The target is a bacterial RelE/ParE family toxin of a type II toxin-antitoxin system.

Target sequence: MTKVADKFFSKHKKVYEKFIENIKSYYHFKNPNVDIKAMKSYKNLYRMRINDYRVVYKLVNGEIKIVSVIAVGSRGQIYNDF

Starting antibody Fv, with VH and VL each numbered sequentially: VH: QVQLQESGPGLVAPSQSLSITCTVSGFSLRFSFVNWVRQPPGKGLEWLGMITGYESTEYNSALKSRLSISKDNSKSQVFLKMNSLHTDDTARYYCARSNLYGIVYWGQGTTVTVSS VL: DIVLTQSPASLSASVGETVTITCRASGNINNNLAWYQQKQGKSPQLLVYYANNLLDGVPSRFSGSGSGTQYSLKINSLQPDDFGSYYCQHLYKSPSTFGGGTKLEIK

Here is the predicted structure of the unmutated complex.
Amino acid sequence: MTKVADKFFSKHKKVYEKFIENIKSYYHFKNPNVDIKAMKSYKNLYRMRINDYRVVYKLVNGEIKIVSVIAVGSRGQIYNDF
Amino acid sequence: QVQLQESGPGLVAPSQSLSITCTVSGFSLRFSFVNWVRQPPGKGLEWLGMITGYESTEYNSALKSRLSISKDNSKSQVFLKMNSLHTDDTARYYCARSNLYGIVYWGQGTTVTVSS
Amino acid sequence: DIVLTQSPASLSASVGETVTITCRASGNINNNLAWYQQKQGKSPQLLVYYANNLLDGVPSRFSGSGSGTQYSLKINSLQPDDFGSYYCQHLYKSPSTFGGGTKLEIK
Repeated sequence: MTKVADKFFSKHKKVYEKFIENIKSYYHFKNPNVDIKAMKSYKNLYRMRINDYRVVYKLVNGEIKIVSVIAVGSRGQIYNDF
Repeated sequence: QVQLQESGPGLVAPSQSLSITCTVSGFSLRFSFVNWVRQPPGKGLEWLGMITGYESTEYNSALKSRLSISKDNSKSQVFLKMNSLHTDDTARYYCARSNLYGIVYWGQGTTVTVSS
Repeated sequence: DIVLTQSPASLSASVGETVTITCRASGNINNNLAWYQQKQGKSPQLLVYYANNLLDGVPSRFSGSGSGTQYSLKINSLQPDDFGSYYCQHLYKSPSTFGGGTKLEIK
């Protein structure tokens, strides 16, 4: 995982916990209330909504690679490694 | 390279507790799901449970009252504890990392024999 | 809990034959089913995920199929390296369970 995403989740433990639980529930122990969308025009890129945050991630051979975390607001704070 | 290695007691008396340590390398426990699976001699695979990066757990329903899965991220270790052992608990115990497809990386397993 | 019933429990086949192993779930698992191969004395290896997708590196002679409660693993043109035990597993809901296994012996 990127150092920026790792640092964000260390400071926002509830978002991290929700992200992990949503991944578990969406891909395995099915939970229909998880808000995940494939991002148009990008191969294997997904966005998960968690309250005021969007976690952008890739799937590569079943592995999750977190790309960025976007805070909703005016321009939002971007936590990524672009 | 992803590796998992189990370390357990080998021989344990009935009614005692089992503790197995899974030491991992080549991946972060924070974003991984680690499973415990056992296999009695000559028999099939039995899923025991799993733990997520923030210690959320899922357990085999029949064994839930006797099982505890925990981890220490700083030591790269996952722990299995099972209380009130019976001879039927004799098996090879695996720790294994799953991803979104399934259980991809397995340890070699450690044999635990429950016998007087 | 969802119970997975595999059949047959064992079978023998010759190199070059096609074999099919089945896995039946006691409830709908919506293709959340994996297949594993275990060779004698080794740890299991994932072959198929989400019922019909091959893991990278698995030979194309393996294929998974099915939906709902009934699933199959087919091995075309059986090779000596294919013998061992095969297990299905669902990850549809907690607890996850394995099927009872199928032992494949090469004549």

All structures and binding changes here are a model's predictions, not measurements.

With VH T52W and VL L91R, the binder is predicted to bind the target more tightly. VH Thr52 packs only against target Ile20, whereas tryptophan spans Ile20, Glu21 and Lys24 along the helix and hydrogen-bonds to Glu21. VL Arg91 trades leucine's backbone hydrogen bond with target Phe29 for packing and a hydrogen bond at His28. Either mutation could supply the gain, and both are carried forward.

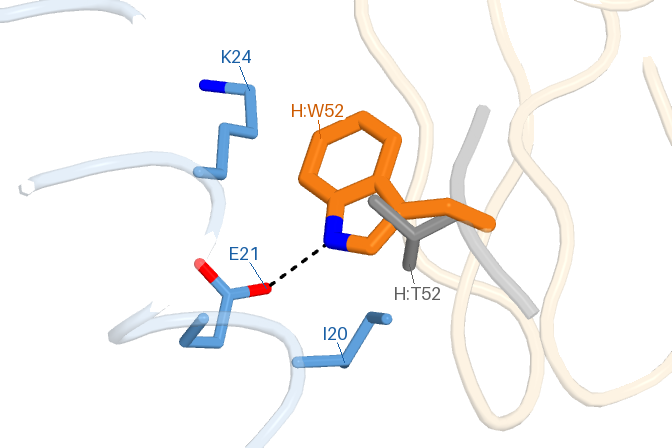
VH T52W beside target Ile20, Glu21 and Lys24, with the old side chain gray, the new one orange and target residues blue. Here and below, any dashes link polar atoms that lie close in one sampled model; a bond that most other predictions lack is treated as absent in the text.

Flag on VH S56G: predicted affinity is about unchanged. Serine only grazes target Glu17 and Glu21, and glycine still grazes Glu21, so there is probably little to lose. Two VL hydrogen bonds, to target Tyr27 and His28, disappear without evident cost. Serine stays.

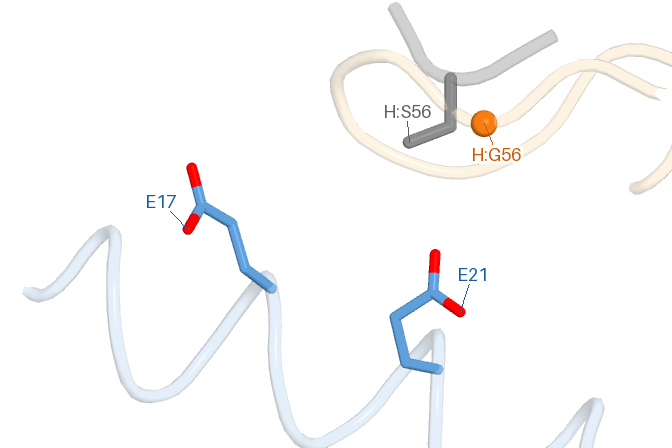
VH S56G near target Glu17 and Glu21.

Given VH G53W, the model expects diminished binding. Glycine sits lightly against target Tyr16, Glu17 and Ile20. Tryptophan adds packing against Phe9 and Tyr16, but VH Arg30 loses its hold on Tyr16 and VH Phe33 leaves target Lys24. The large ring seems to displace its neighbors, and it is not kept.

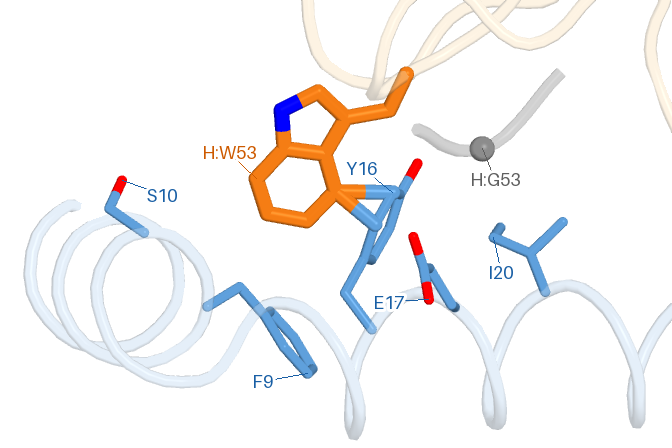
VH G53W among target Phe9, Tyr16, Glu17 and Ile20.

Combining VH E55H, Y101S and Y105F with VL Y50K leaves a weaker predicted binder. Serine lacks the packing of VH Tyr101 against target Asn61 and Gly62, and its hydrogen bond to the Gly62 backbone. VL Tyr50 bonds to the target Tyr27 backbone and rests on Lys30, where lysine brings two positive charges together. Both are plausible costs, while VH positions 55 and 105 are peripheral. The set is dropped.

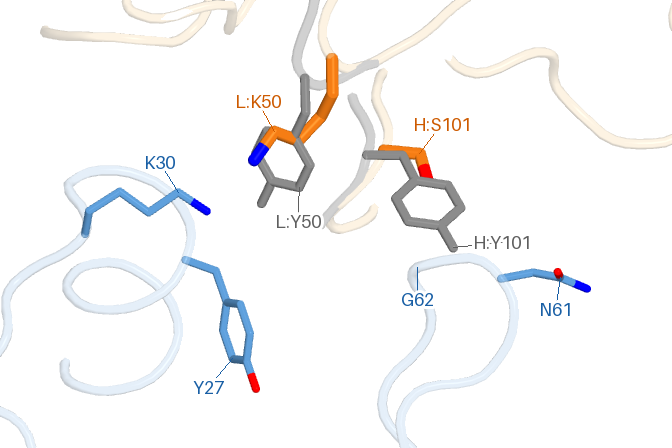
VH Y101S and VL Y50K with target Tyr27, Lys30, Asn61 and Gly62.

If VH M50E goes ahead, the running best is expected to be roughly matched as a binder. Glutamate turns a glancing contact with target Lys24 into a salt bridge. However, VH Trp52 loses its bond to target Glu21 and VL Arg91 leaves target His28, which may cancel the benefit. Methionine stays.

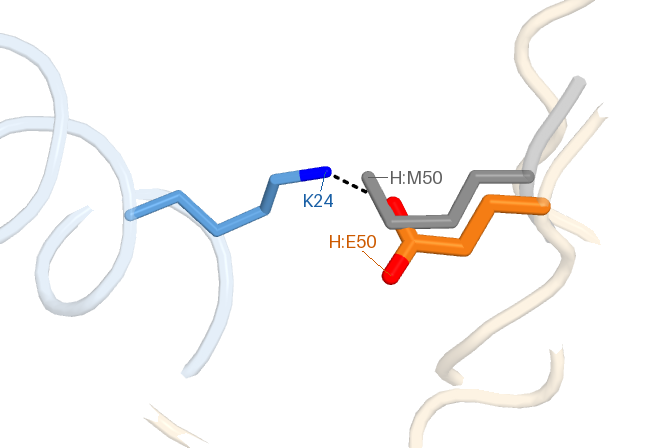
VH M50E beside target Lys24.

With VH G53S and Y101I, the binder is predicted to bind far less tightly. Serine only brushes target Glu17. Isoleucine gives up tyrosine's packing and hydrogen bond at the target's Asn61–Gly62 loop, and VH Asn99 loses its bond to the Asn61 backbone. A loosened loop contact may contribute, but the two mutations are not separated. Neither is kept.

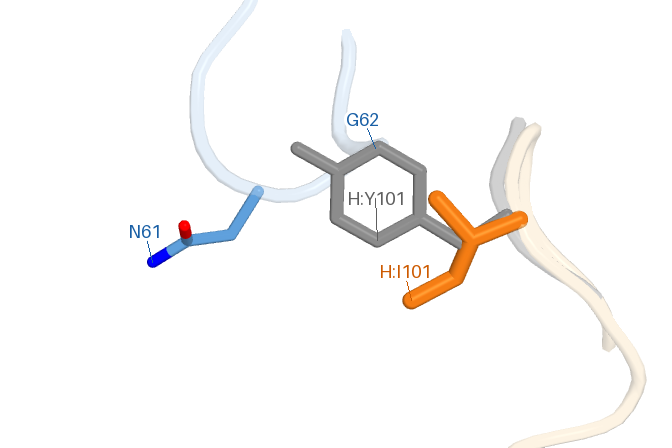
VH Y101I beside target Asn61 and Gly62.

Flag on VH L100T: a predicted affinity gain. Threonine loses leucine's contact with target Leu59 but keeps the packing against Tyr27, Gly62 and Ile64 and the main-chain bond to Gly62. It adds a second hydrogen bond to that backbone, suggesting that a small hydroxyl-bearing side chain suits this spot. Elsewhere, VH Phe33 and Trp47 gain packing while a few other contacts lapse. This becomes the running best.

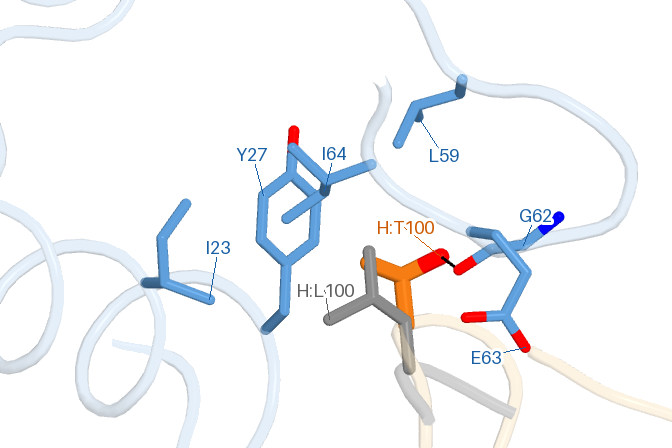
VH L100T among target Tyr27, Leu59, Gly62 and Ile64.

Given VH R30S, G53R, Y54F and E58D, the model expects greatly diminished binding. VH Ser30 loses arginine's bonds to target Asp6, Ser10 and Tyr16. VH Arg53 presses against target Tyr16 and Ile20 as neighboring aromatics lose contacts, which may again reflect crowding. VH Phe54 and Asp58 preserve their predecessors' contacts and look less implicated. All four are dropped.

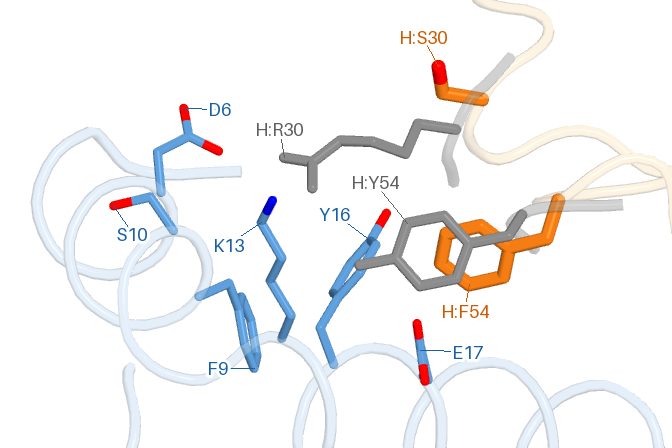
VH R30S and Y54F with target Asp6, Ser10, Tyr16 and Glu17.

Combining VH Y54W and S98T with VL D56N and P95I leaves an about equally good predicted binder. The ring at VH 54 moves from target Tyr16 and Glu17 to Lys13, and VH Thr98 replaces a hydrogen bond to target His28 with packing. VL Asn56 gains a bond to target Asn61, while VL Ile95 loses a faint contact with target Phe29. The exchanges appear to balance, and none is adopted.

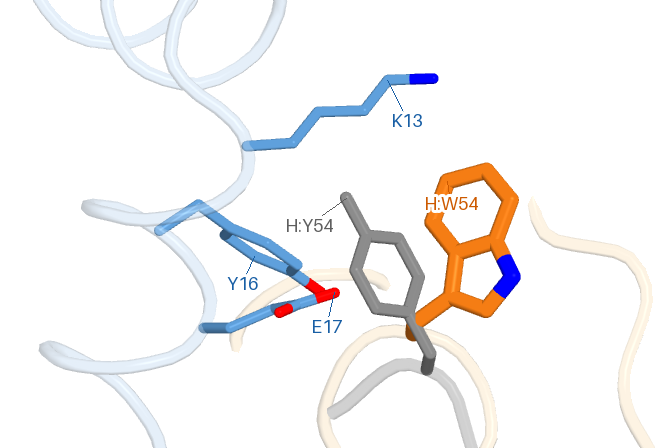
VH Y54W near target Lys13, Tyr16 and Glu17.

If VH W52G and G53T go ahead with VL D56V and S94D, the running best is expected to remain much the better binder. Glycine erases the contacts of VH Trp52 with target Ile20, Glu21 and Lys24. VH Thr53 reaches Ile20, but VH Arg30 lets go of target Asp6 and Ser10. The VL contacts hardly change, so the damage probably lies along the helix. Nothing is carried forward.

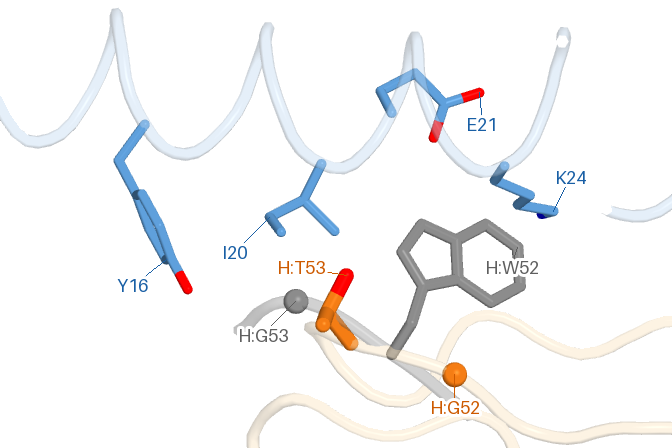
VH W52G and G53T with target Tyr16, Ile20, Glu21 and Lys24.

With VH R30P and F33L, modelled binding is far weaker. Of arginine's contacts, proline retains only the backbone bond to target Tyr16. VH Phe33 covers target Ile20, Ile23, Lys24 and His28, whereas leucine reaches only His28. Both lost aromatic coverage and proline's constraint on the loop could matter. The pair is discarded.

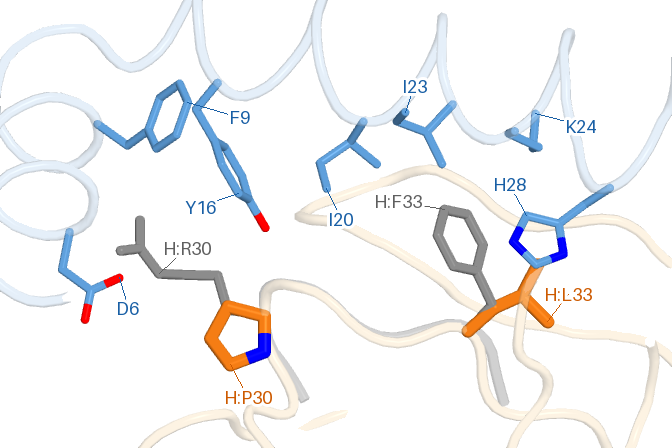
VH R30P and F33L with target Asp6, Tyr16, Ile20, Ile23, Lys24 and His28.

Flag on VH W52N and Y54L: a predicted affinity loss. Asparagine keeps target Ile20 but loses tryptophan's reach to Glu21 and Lys24. Leucine preserves tyrosine's packing against target Tyr16 and Glu17 and adds Ile20, making the missing indole the likelier cause. The running best stands.

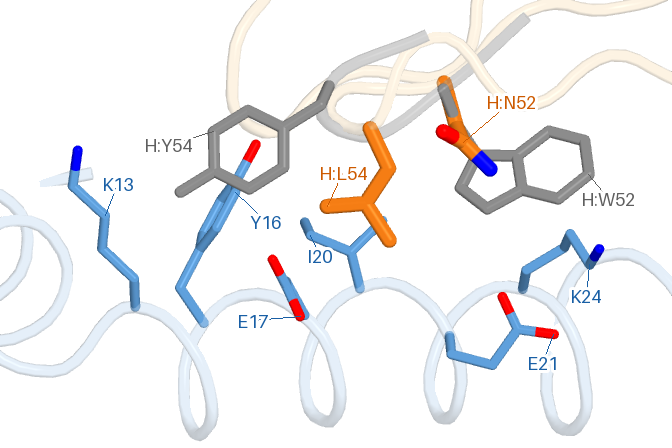
VH W52N and Y54L with target Tyr16, Glu17, Ile20, Glu21 and Lys24.

Given VL Y92K, the model expects essentially unaltered binding. Tyrosine only skims target Phe29 and Lys30. Lysine forms a hydrogen bond with Lys30, but between main chains, so the side chain seems to matter little. It is not adopted in this trial.

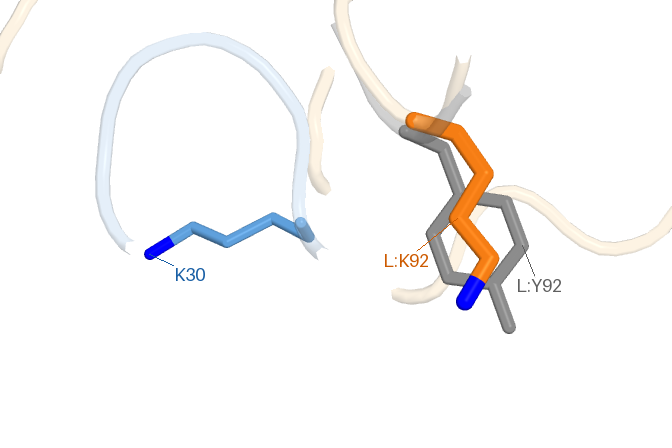
VL Y92K beside target Lys30.

Together, VH G53F, Y54K, T100L and Y101V leave a much weaker predicted binder. The original residues meet both the target helix around Tyr16 and the loop around Gly62. The model cannot place the variant reliably, so its contacts cannot explain the loss. The set is dropped.

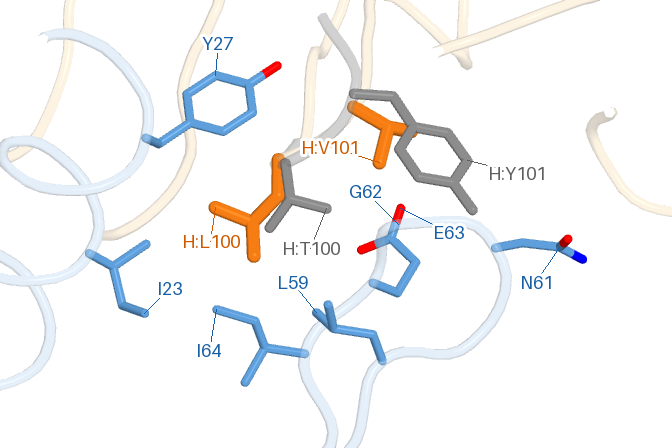
VH T100L and Y101V with target Tyr27, Asn61, Gly62 and Ile64.

If VH R30L goes ahead, predicted binding roughly matches the running best. Leucine forfeits the salt bridge to target Asp6 and the hydrogen bonds to Asp6 and Ser10, yet keeps both packing and a backbone bond at Tyr16. The charge therefore looks dispensable, and its removal alone is unlikely to explain the earlier serine and proline results. Arginine stays.

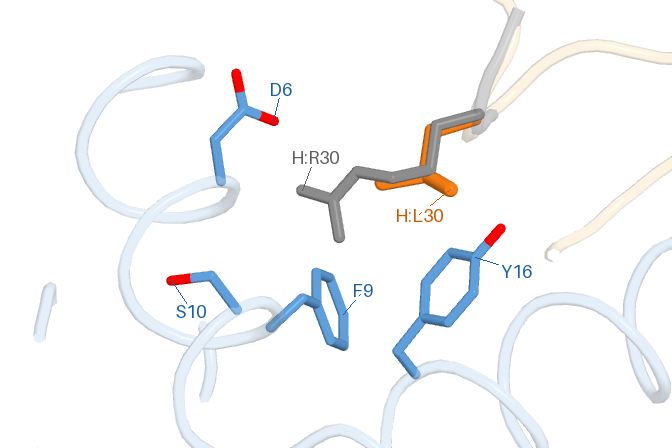
VH R30L among target Asp6, Phe9, Ser10 and Tyr16.

With VH E55G and Y101L plus VL N32D and Y92K, the binder is predicted to bind more tightly. VL Asp32 keeps asparagine's packing against target Lys30 and adds a salt bridge, while VL Lys92 again bonds to the Lys30 backbone. VH Leu101 retains only tyrosine's packing against target Gly62, and VH 55 has no stable contact either way. Since Y92K alone is neutral, the salt bridge is an attractive explanation, though no trial isolates it. All four enter the running best.

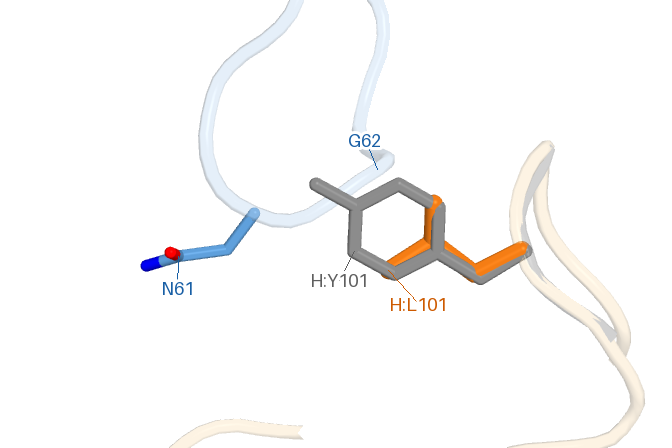
VH Y101L beside target Asn61 and Gly62.

Flag on VL K93R: little or no change in predicted affinity. Both positively charged side chains merely graze target Phe29, consistent with a peripheral position. Lysine stays.

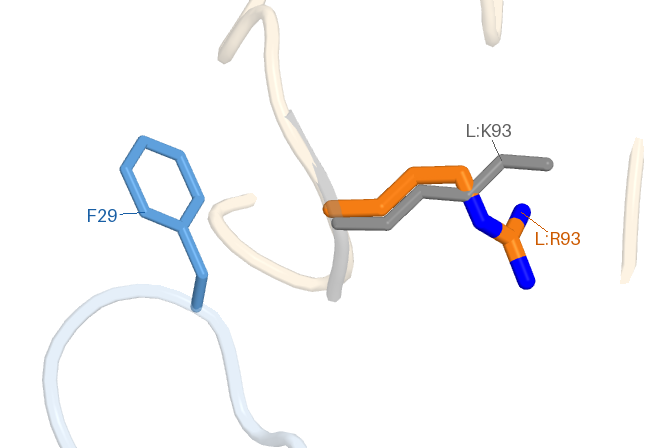
VL K93R near target Phe29.

The overall best carries VH T52W, E55G, L100T and Y101L with VL N32D, L91R and Y92K. Its interface is confidently modelled, and it is predicted to bind far better than the starting Fv.

Final sequence: VH: QVQLQESGPGLVAPSQSLSITCTVSGFSLRFSFVNWVRQPPGKGLEWLGMIWGYGSTEYNSALKSRLSISKDNSKSQVFLKMNSLHTDDTARYYCARSNTLGIVYWGQGTTVTVSS VL: DIVLTQSPASLSASVGETVTITCRASGNINNDLAWYQQKQGKSPQLLVYYANNLLDGVPSRFSGSGSGTQYSLKINSLQPDDFGSYYCQHRKKSPSTFGGGTKLEIK

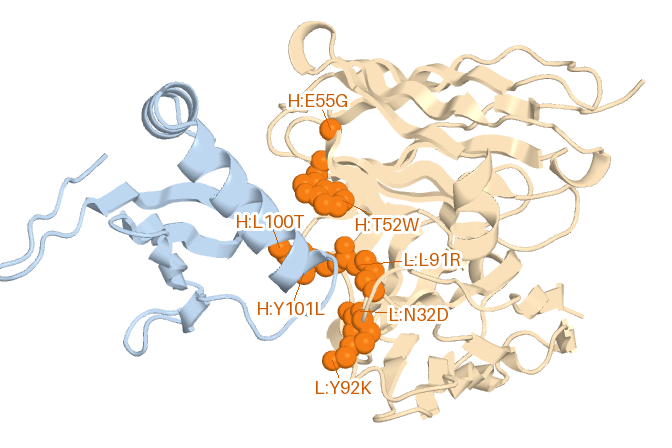
The final complex, with the target pale blue, the binder pale orange and side chains that differ from the start as orange spheres.

Against this target, the predictions favor broad aromatic coverage of the helix from Tyr16 to His28. VH Trp52 and Phe33 provide it around target Ile20 and Lys24, flanked by VH Phe31 and Tyr54, with VH Glu58 pairing with Lys24. VH 30 accepts arginine or leucine, both of which pack against target Tyr16.

At the target's Gly62 loop, the clearest preference is threonine at VH 100, supported by contacts from VH Arg97 and Asn99. The favored designs also keep packing against Gly62 through tyrosine or leucine at VH 101. Near target His28 and Lys30 they have VL Arg91 and Asp32, although each was tested only alongside other mutations.

The predictions argue for keeping VH Gly53, since every variant replacing it fares worse, though only tryptophan was tried alone. On the evidence of combined mutations, they also discourage shrinking VH Trp52 or Phe33 and placing lysine at VL 50 beside target Lys30. An added salt bridge or larger ring is not expected to help when it costs neighboring contacts.